# Fitting an antibody to a Halorubrum output domain

How can an antibody cover exposed hydrocarbon on a protein while accommodating the acidic side chains beside it? That is the problem posed by this site of helices and loops on a halobacterial output domain-containing protein from Halorubrum. All structures and outcomes here are model predictions, and experiments might show different effects.

Target: MTDVDRVAVESSAERGREHRDTYDWTATSPSAGVVETVATATGRDPLALPQLYDSVETDALDSLVRASGCGLSVTFGFAGCEVTAESDGTVSVRPLGADDDAEP

Starting antibody Fv: VH: EVQLQESGPSLVKPSQTLSLTCSVTGDSVTDDAWSWIRKFPGNKLEYMGYIKTDGSTNYHPSLKSRISITRDTSKNQYYLQLNSVTTEDTATYYCARGTGDYWGQGTSVTVSS VL: DIVLTQSPATLSVTPGDSVSLSCRASQSVDSFLHWYQQKSHESPRLLIKYASTLVSGIPSRFSGSGSGTDFTLSINSVETEDFGMYFCQQIYSDPLTFGGGTKLEIK

Here is the predicted structure of the unmutated complex.
Amino acid sequence: MTDVDRVAVESSAERGREHRDTYDWTATSPSAGVVETVATATGRDPLALPQLYDSVETDALDSLVRASGCGLSVTFGFAGCEVTAESDGTVSVRPLGADDDAEP
Amino acid sequence: EVQLQESGPSLVKPSQTLSLTCSVTGDSVTDDAWSWIRKFPGNKLEYMGYIKTDGSTNYHPSLKSRISITRDTSKNQYYLQLNSVTTEDTATYYCARGTGDYWGQGTSVTVSS
Amino acid sequence: DIVLTQSPATLSVTPGDSVSLSCRASQSVDSFLHWYQQKSHESPRLLIKYASTLVSGIPSRFSGSGSGTDFTLSINSVETEDFGMYFCQQIYSDPLTFGGGTKLEIK
């Protein structure tokens, strides 16, 4: 129980900073969902972010996430965040750790 | 709510510099990308360029030698400077946030001698 | 530059008709395509972002579809306030570009 409690505490703190949205991949591309979720999580317009195609092959991301029935997740770095896109429609965004160290 | 308002001259002579100001309220010019877009007679839209949060700019290649987009964070304004204008620069000029989720009302600029 | 070709250039309809407007890109833009409406003497208004996402406050009779190079804006049961110009815009790569527009006018 103590190992689970320690993991839960760190996971809870990490999840407390995580931003998450859900999409219907038949209506929205995974690439578009990624950009929109990161824009919301960072409070920025999409043009204020790096171009997504510099971080991932967007057609490949879209095809993989859309083609899978369940259980697929793709995780990559984008715009200073760790981004996970899942076949169930979930996009999760968590800032990478450098910002935590610098904040007063 | 984000609001943008263009200001500047409505008439500029050929070979002069067009200078426009966008005044922004409801958001900071340092927190997003901010753009200039123009609409020519005949309803053709051109995305002229933008300034990003880090102050870097991106310009349409056809304008790169004569365009400058800058900002003043203390006034919450950003600016268009277009050098060496010709009658082909006659257009309605819009400031906009990012790709265009918020637009100013537009300002009509005629380049004529 | 990525060229966006909109068709038709003009579409004449009666209120109540359902219509589709086409935008074709010269190369893939994934889903990084926005749709705007511009009525006379107004600024452009964002309708659809990322090919298919309806912007908050836009009536549900508007919808978007497509990916890659072929995109469609659909208006189910056109209303009198819908007449005006419609533009697509790609935001996939710099320079950002607009289509030439489709004028939706009353028949």

Numbering runs sequentially along each chain, and residues called heavy or light belong to the antibody. At the start, heavy A33, Y50 and T99 and light L96 surround target L47, while light F32 and Y50 rest against the helix spanning target S31 to E36. Each trial modifies the running best, initially this design.

## Trial 1: heavy T99V + light L96Y

Problem: Does target L47 welcome a greasier neighbour in CDR-H3 and a larger one in CDR-L3?

Solution: The pair is predicted to be severely damaging, and no reliable bound arrangement emerges. Both original residues lie against target L47. Valine removes a hydroxyl and tyrosine may crowd the leucine, but their effects cannot be separated.

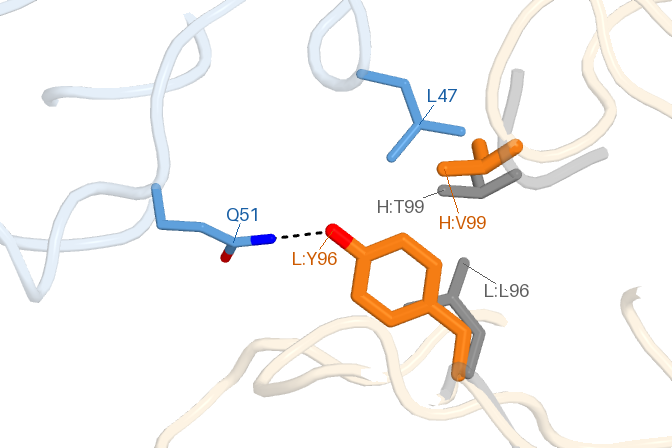
Heavy T99V + light L96Y near target L47 and Q51, with old side chains gray, new ones orange and target residues blue. Only one of the repeated predictions is pictured each time, with dashes for its possible hydrogen bonds; the description keeps to bonds found in a majority of the models.

## Trial 2: heavy D32F + heavy A33S + light F32W

Problem: What happens when both CDR1 loops gain aromatic bulk, along with a serine?

Solution: Binding is predicted to weaken sharply. Heavy D32 originally hydrogen-bonds to the backbone of target D45, heavy A33 meets target L47, and light F32 covers target S31 and V35. Phenylalanine cannot make that hydrogen bond, though the variant's placement is too uncertain to identify a cause.

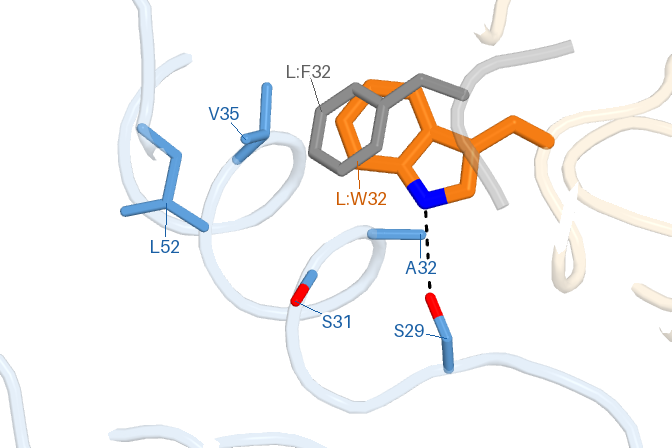
Light F32W beside target S31, A32 and V35.

## Trial 3: light S31D

Problem: Can aspartate replace the CDR-L1 serine that hydrogen-bonds to target S29?

Solution: This edit alone is predicted to be highly damaging, leaving no dependable model of the complex. Added negative charge may be unwelcome beside light D30, which already sits near target D59 and D62.

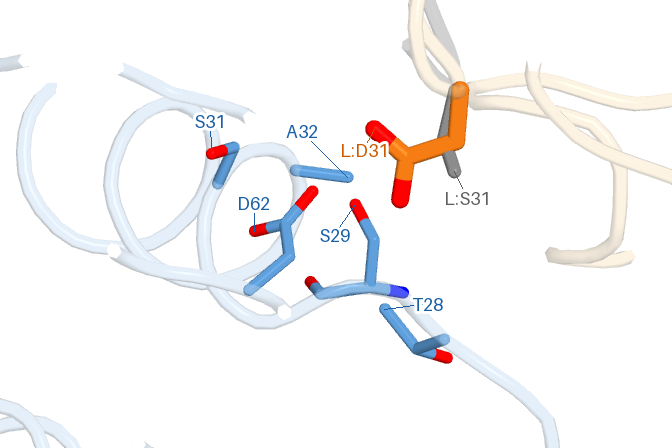
Light S31D near target S29, S31 and D62.

## Trial 4: heavy Y50L + heavy R97L + heavy G98A

Problem: How do aliphatic replacements in CDR-H2 and CDR-H3 fare around target L47?

Solution: They are predicted to weaken binding. Heavy A98 now packs against target L47, but heavy L50 loses the tyrosine's contact with it. Heavy A33 also loses that leucine, and heavy D32 stops packing against target D45. Heavy 97 only grazes target D45 in either form. The losses seem to outweigh the gain.

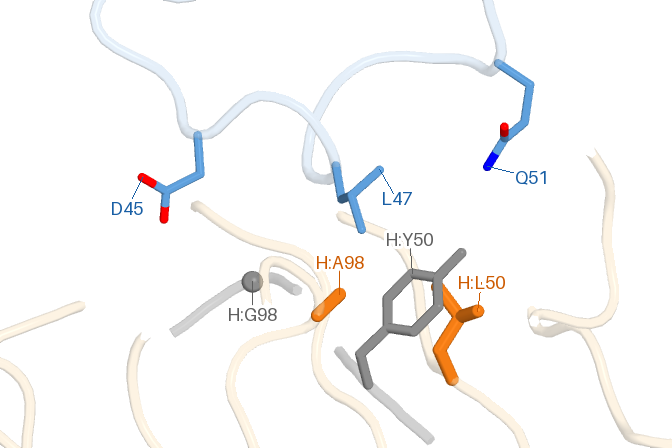
Heavy G98A + heavy Y50L near target D45, L47 and Q51.

## Trial 5: light Y92S

Problem: What follows from shrinking a CDR-L3 tyrosine that skims target Q51, Y53 and T58?

Solution: The edit is predicted to be advantageous and enters the running best. Serine makes no lasting contact itself, but heavy T99 gains hydrogen bonds to target D45, and light D30 moves away from the like charge of target D59. Light S31 loses its bond to target S29, and light S93 leaves target Y53. Removing the ring may let the antibody settle more favorably.

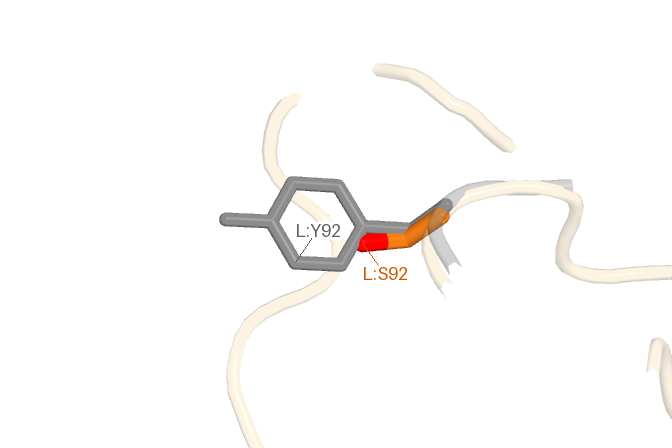
Light Y92S, with no target residue close enough to be drawn.

## Trial 6: heavy D32N + light D30Y

Problem: Does removing an acid from each CDR1 loop help against an acidic target?

Solution: A large loss of binding is predicted, with no trustworthy pose. Heavy D32 lies near the charge of target D45 but bonds to its backbone, and in the running best light D30 bonds to target S29. Any relief from repulsion may cost these interactions.

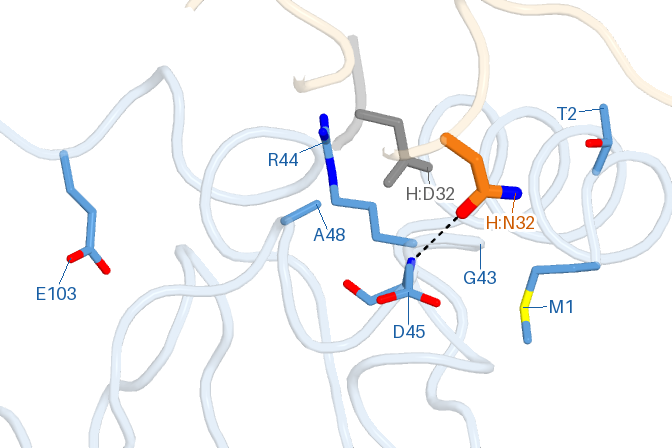
Heavy D32N near target R44, D45 and A48.

## Trial 7: heavy D31W + light F32S

Problem: Can a ring added to CDR-H1 make up for one removed from CDR-L1?

Solution: The exchange is predicted to be damaging. Heavy W31 reaches target R44, where aspartate had no stable contact. Light S32, however, only brushes target A32, whereas phenylalanine covered target A32 and V35. Uncovering that nonpolar patch is a plausible cost.

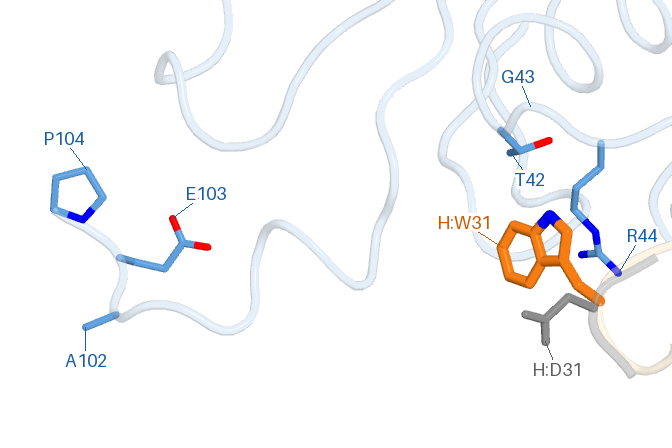
Heavy D31W near target G43 and R44.

## Trial 8: heavy D31E + heavy D32E + light I91V

Problem: What comes of longer CDR-H1 acids and a shorter CDR-L3 side chain?

Solution: Together they are predicted to weaken binding. Heavy E31 makes a backbone hydrogen bond with target R44, and heavy E32 trades the bond to target D45 for a salt bridge with that arginine. Light V91 loses isoleucine's packing on target P46. The antibody shifts, bringing light Y50 onto target A39 and parting light D30 from target S29. The new polar contacts apparently fail to compensate.

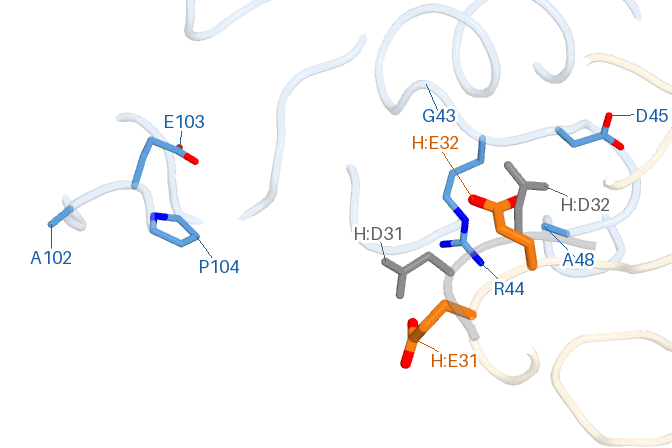
Heavy D31E + heavy D32E near target R44 and D45.

## Trial 9: heavy T53N

Problem: Does an amide matter where a CDR-H2 threonine grazes target A48?

Solution: It is predicted to be tolerated, with no clear gain, so threonine stays. Asparagine brushes target R44 and A48 without engaging either firmly.

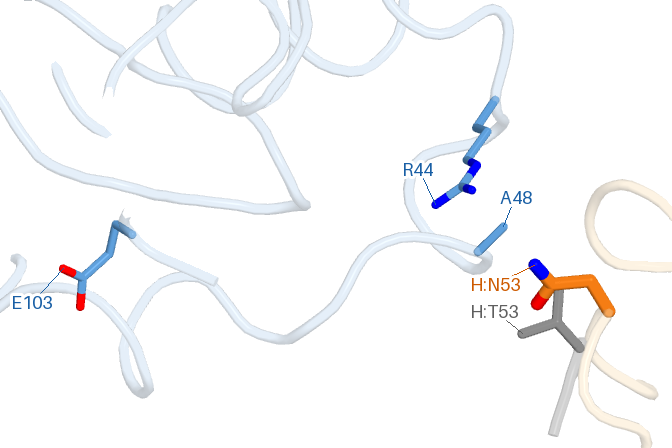
Heavy T53N beside target R44 and A48.

## Trial 10: light D30Y

Problem: What does this CDR-L1 tyrosine do without the accompanying heavy edit?

Solution: Alone, it is predicted to weaken binding greatly, and the complex cannot be placed with confidence. The ring may disrupt aspartate's hydrogen bond to target S29 or simply be too large. Since this edit suffices for a large loss, trial 6 says little about heavy D32N.

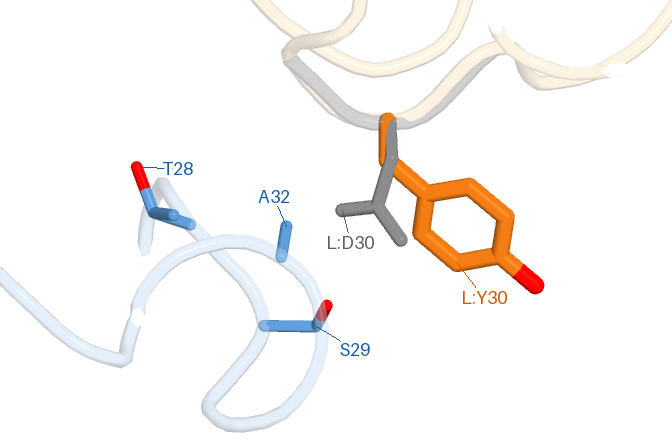
Light D30Y near target T28, S29 and A32.

## Trial 11: heavy D31S + heavy T53I + light S52K

Problem: How does the rim of the interface respond to less acid, more hydrocarbon and a lysine?

Solution: The combination is predicted to strengthen binding, and all three edits are carried forward. Heavy I53 packs against target R44 and A48, probably exploiting the nonpolar part of arginine's side chain. Heavy S31 and light K52, at previously unengaged positions, just reach target R44 and T28 respectively. The more positive net charge may also help, so credit remains shared.

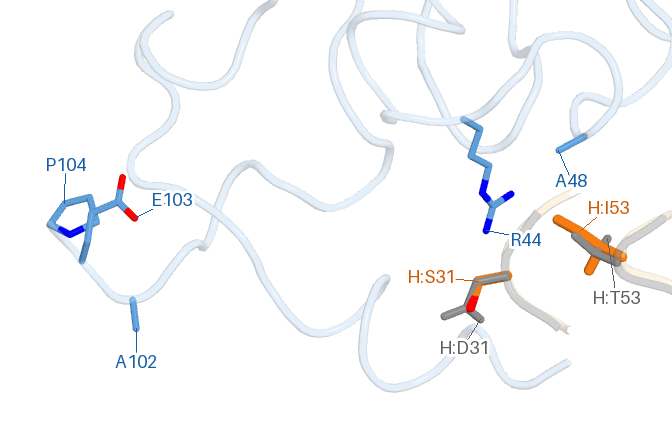
Heavy T53I + heavy D31S near target R44 and A48.

## Trial 12: heavy S31R + heavy Y50S + light I91G

Problem: What if CDR-H1 gains an arginine while CDR-H2 and CDR-L3 lose bulk?

Solution: Severe damage is predicted, and no credible pose remains. Serine and glycine remove the side chains that cover target L47 and P46, while heavy R31 could repel target R44. Any of these might contribute.

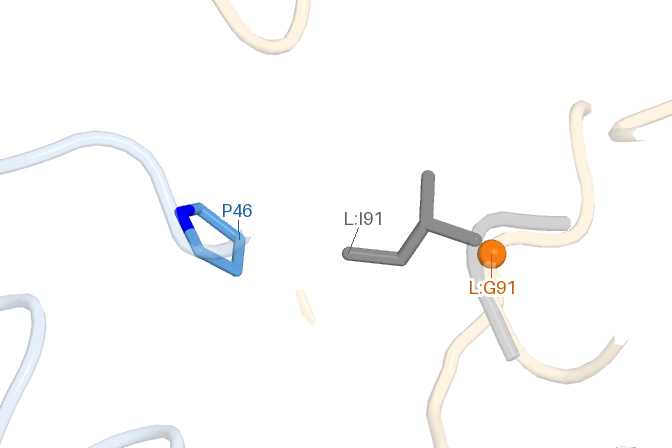
Light I91G beside target P46.

## Trial 13: heavy I53F + light F32S + light Y50F

Problem: Can phenylalanines in both CDR2 loops balance a serine in CDR-L1?

Solution: This set is predicted to be damaging. Heavy F53 exchanges target R44 for L49, and light F50 adds target A39 to its contacts, but light S32 abandons target A32 and V35. Light D30 now leans on target T28, and hydrogen bonds vanish from heavy D32, light D30 and light T53. As in trial 7, serine at light 32 accompanies a loss, suggesting that the helix needs covering.

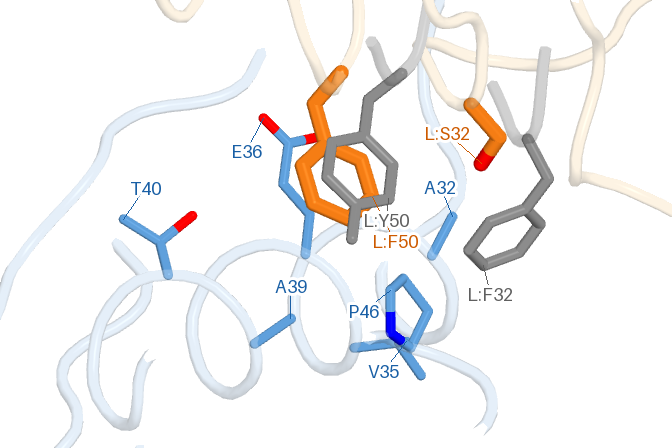
Light Y50F + light F32S near target A32, V35, E36 and P46.

## Trial 14: heavy S31D + heavy Y50V + light F32L

Problem: Can aliphatic side chains replace two rings as the CDR-H1 aspartate returns?

Solution: The edits are predicted to be tolerated, leaving the running best unchanged. Heavy V50 still meets target L47, and light L32 keeps target A32 but not V35. Heavy D31 and D32 make polar contacts with target R44, while heavy I53 leaves it and heavy D32 loses its backbone bond to target D45. Light S31 replaces light T53 in bonding to target E36. Gains and losses appear to cancel.

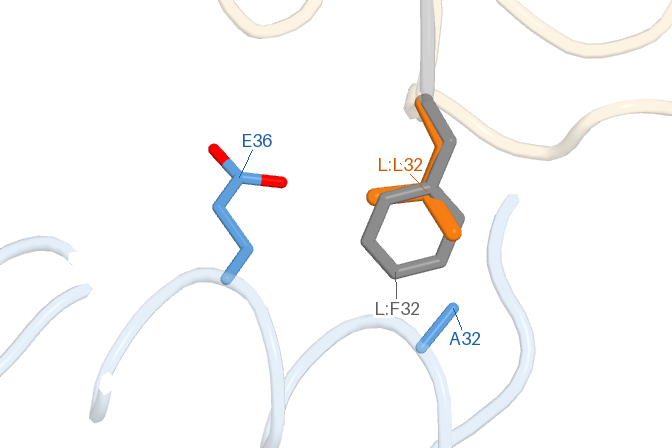
Light F32L near target A32 and E36.

## Trial 15: light Y50F + light K52R

Problem: What happens when CDR-L2 sheds a hydroxyl and swaps lysine for arginine?

Solution: The pair is predicted to strengthen binding and joins the running best. Light F50 keeps target E36 and P46 and adds the nonpolar V35. Light R52 hydrogen-bonds to target T28, which lysine only grazed. Either could supply the gain. Unlike in trial 13, light F32 remains in place.

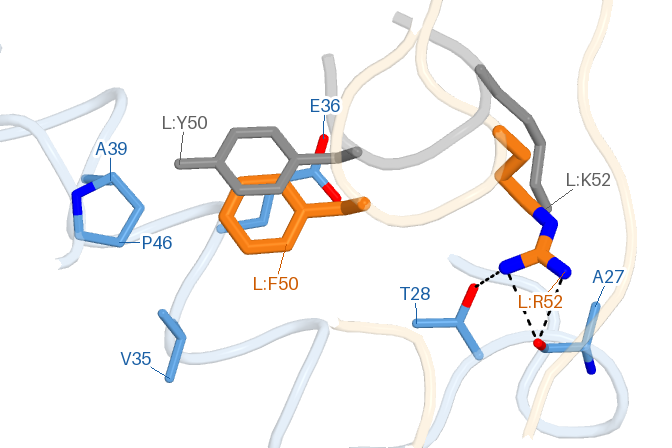
Light Y50F + light K52R near target T28, V35, E36 and P46.

## What this target wants

The best design overall comes from trial 15. Relative to the start it carries heavy D31S + heavy T53I + light Y50F + light S52R + light Y92S, and it is predicted to bind far better, with a confidently modelled interface.

Final Fv: VH: EVQLQESGPSLVKPSQTLSLTCSVTGDSVTSDAWSWIRKFPGNKLEYMGYIKIDGSTNYHPSLKSRISITRDTSKNQYYLQLNSVTTEDTATYYCARGTGDYWGQGTSVTVSS VL: DIVLTQSPATLSVTPGDSVSLSCRASQSVDSFLHWYQQKSHESPRLLIKFARTLVSGIPSRFSGSGSGTDFTLSINSVETEDFGMYFCQQISSDPLTFGGGTKLEIK

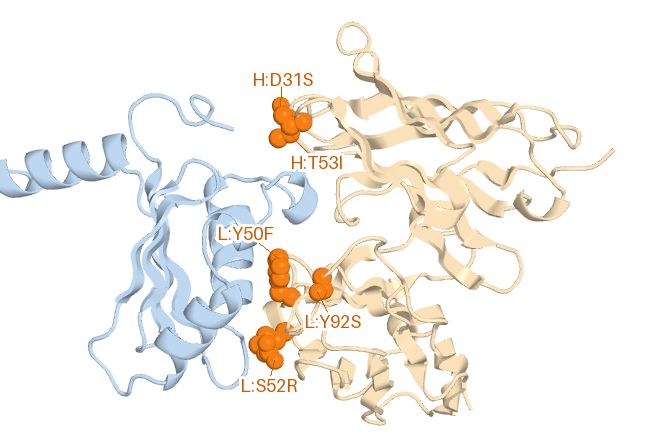
The final complex, with the target pale blue, the antibody pale orange and side chains that differ from the start as orange spheres.

The predictions favor nonpolar cover at the centre: heavy A33 and Y50 and light L96 around target L47, light I91 on target P46, and light F32 and F50 along target A32 to E36. At the edge, heavy I53 suits target R44 and A48. Rings are not always required, since heavy V50 and light L32 are tolerated in one combination.

They also favor hydrogen-bonding side chains around this core: heavy D32 and T99 at target D45, light D30 at target S29, light R52 at target T28 and light T53 at target E36. A small serine is preferred to tyrosine at light 92.

The clearest edits to avoid are light S31D and light D30Y, each predicted to be highly damaging alone. Combined edits also caution against stripping the side chains at light 32, light 91 or heavy 50 down to serine or glycine.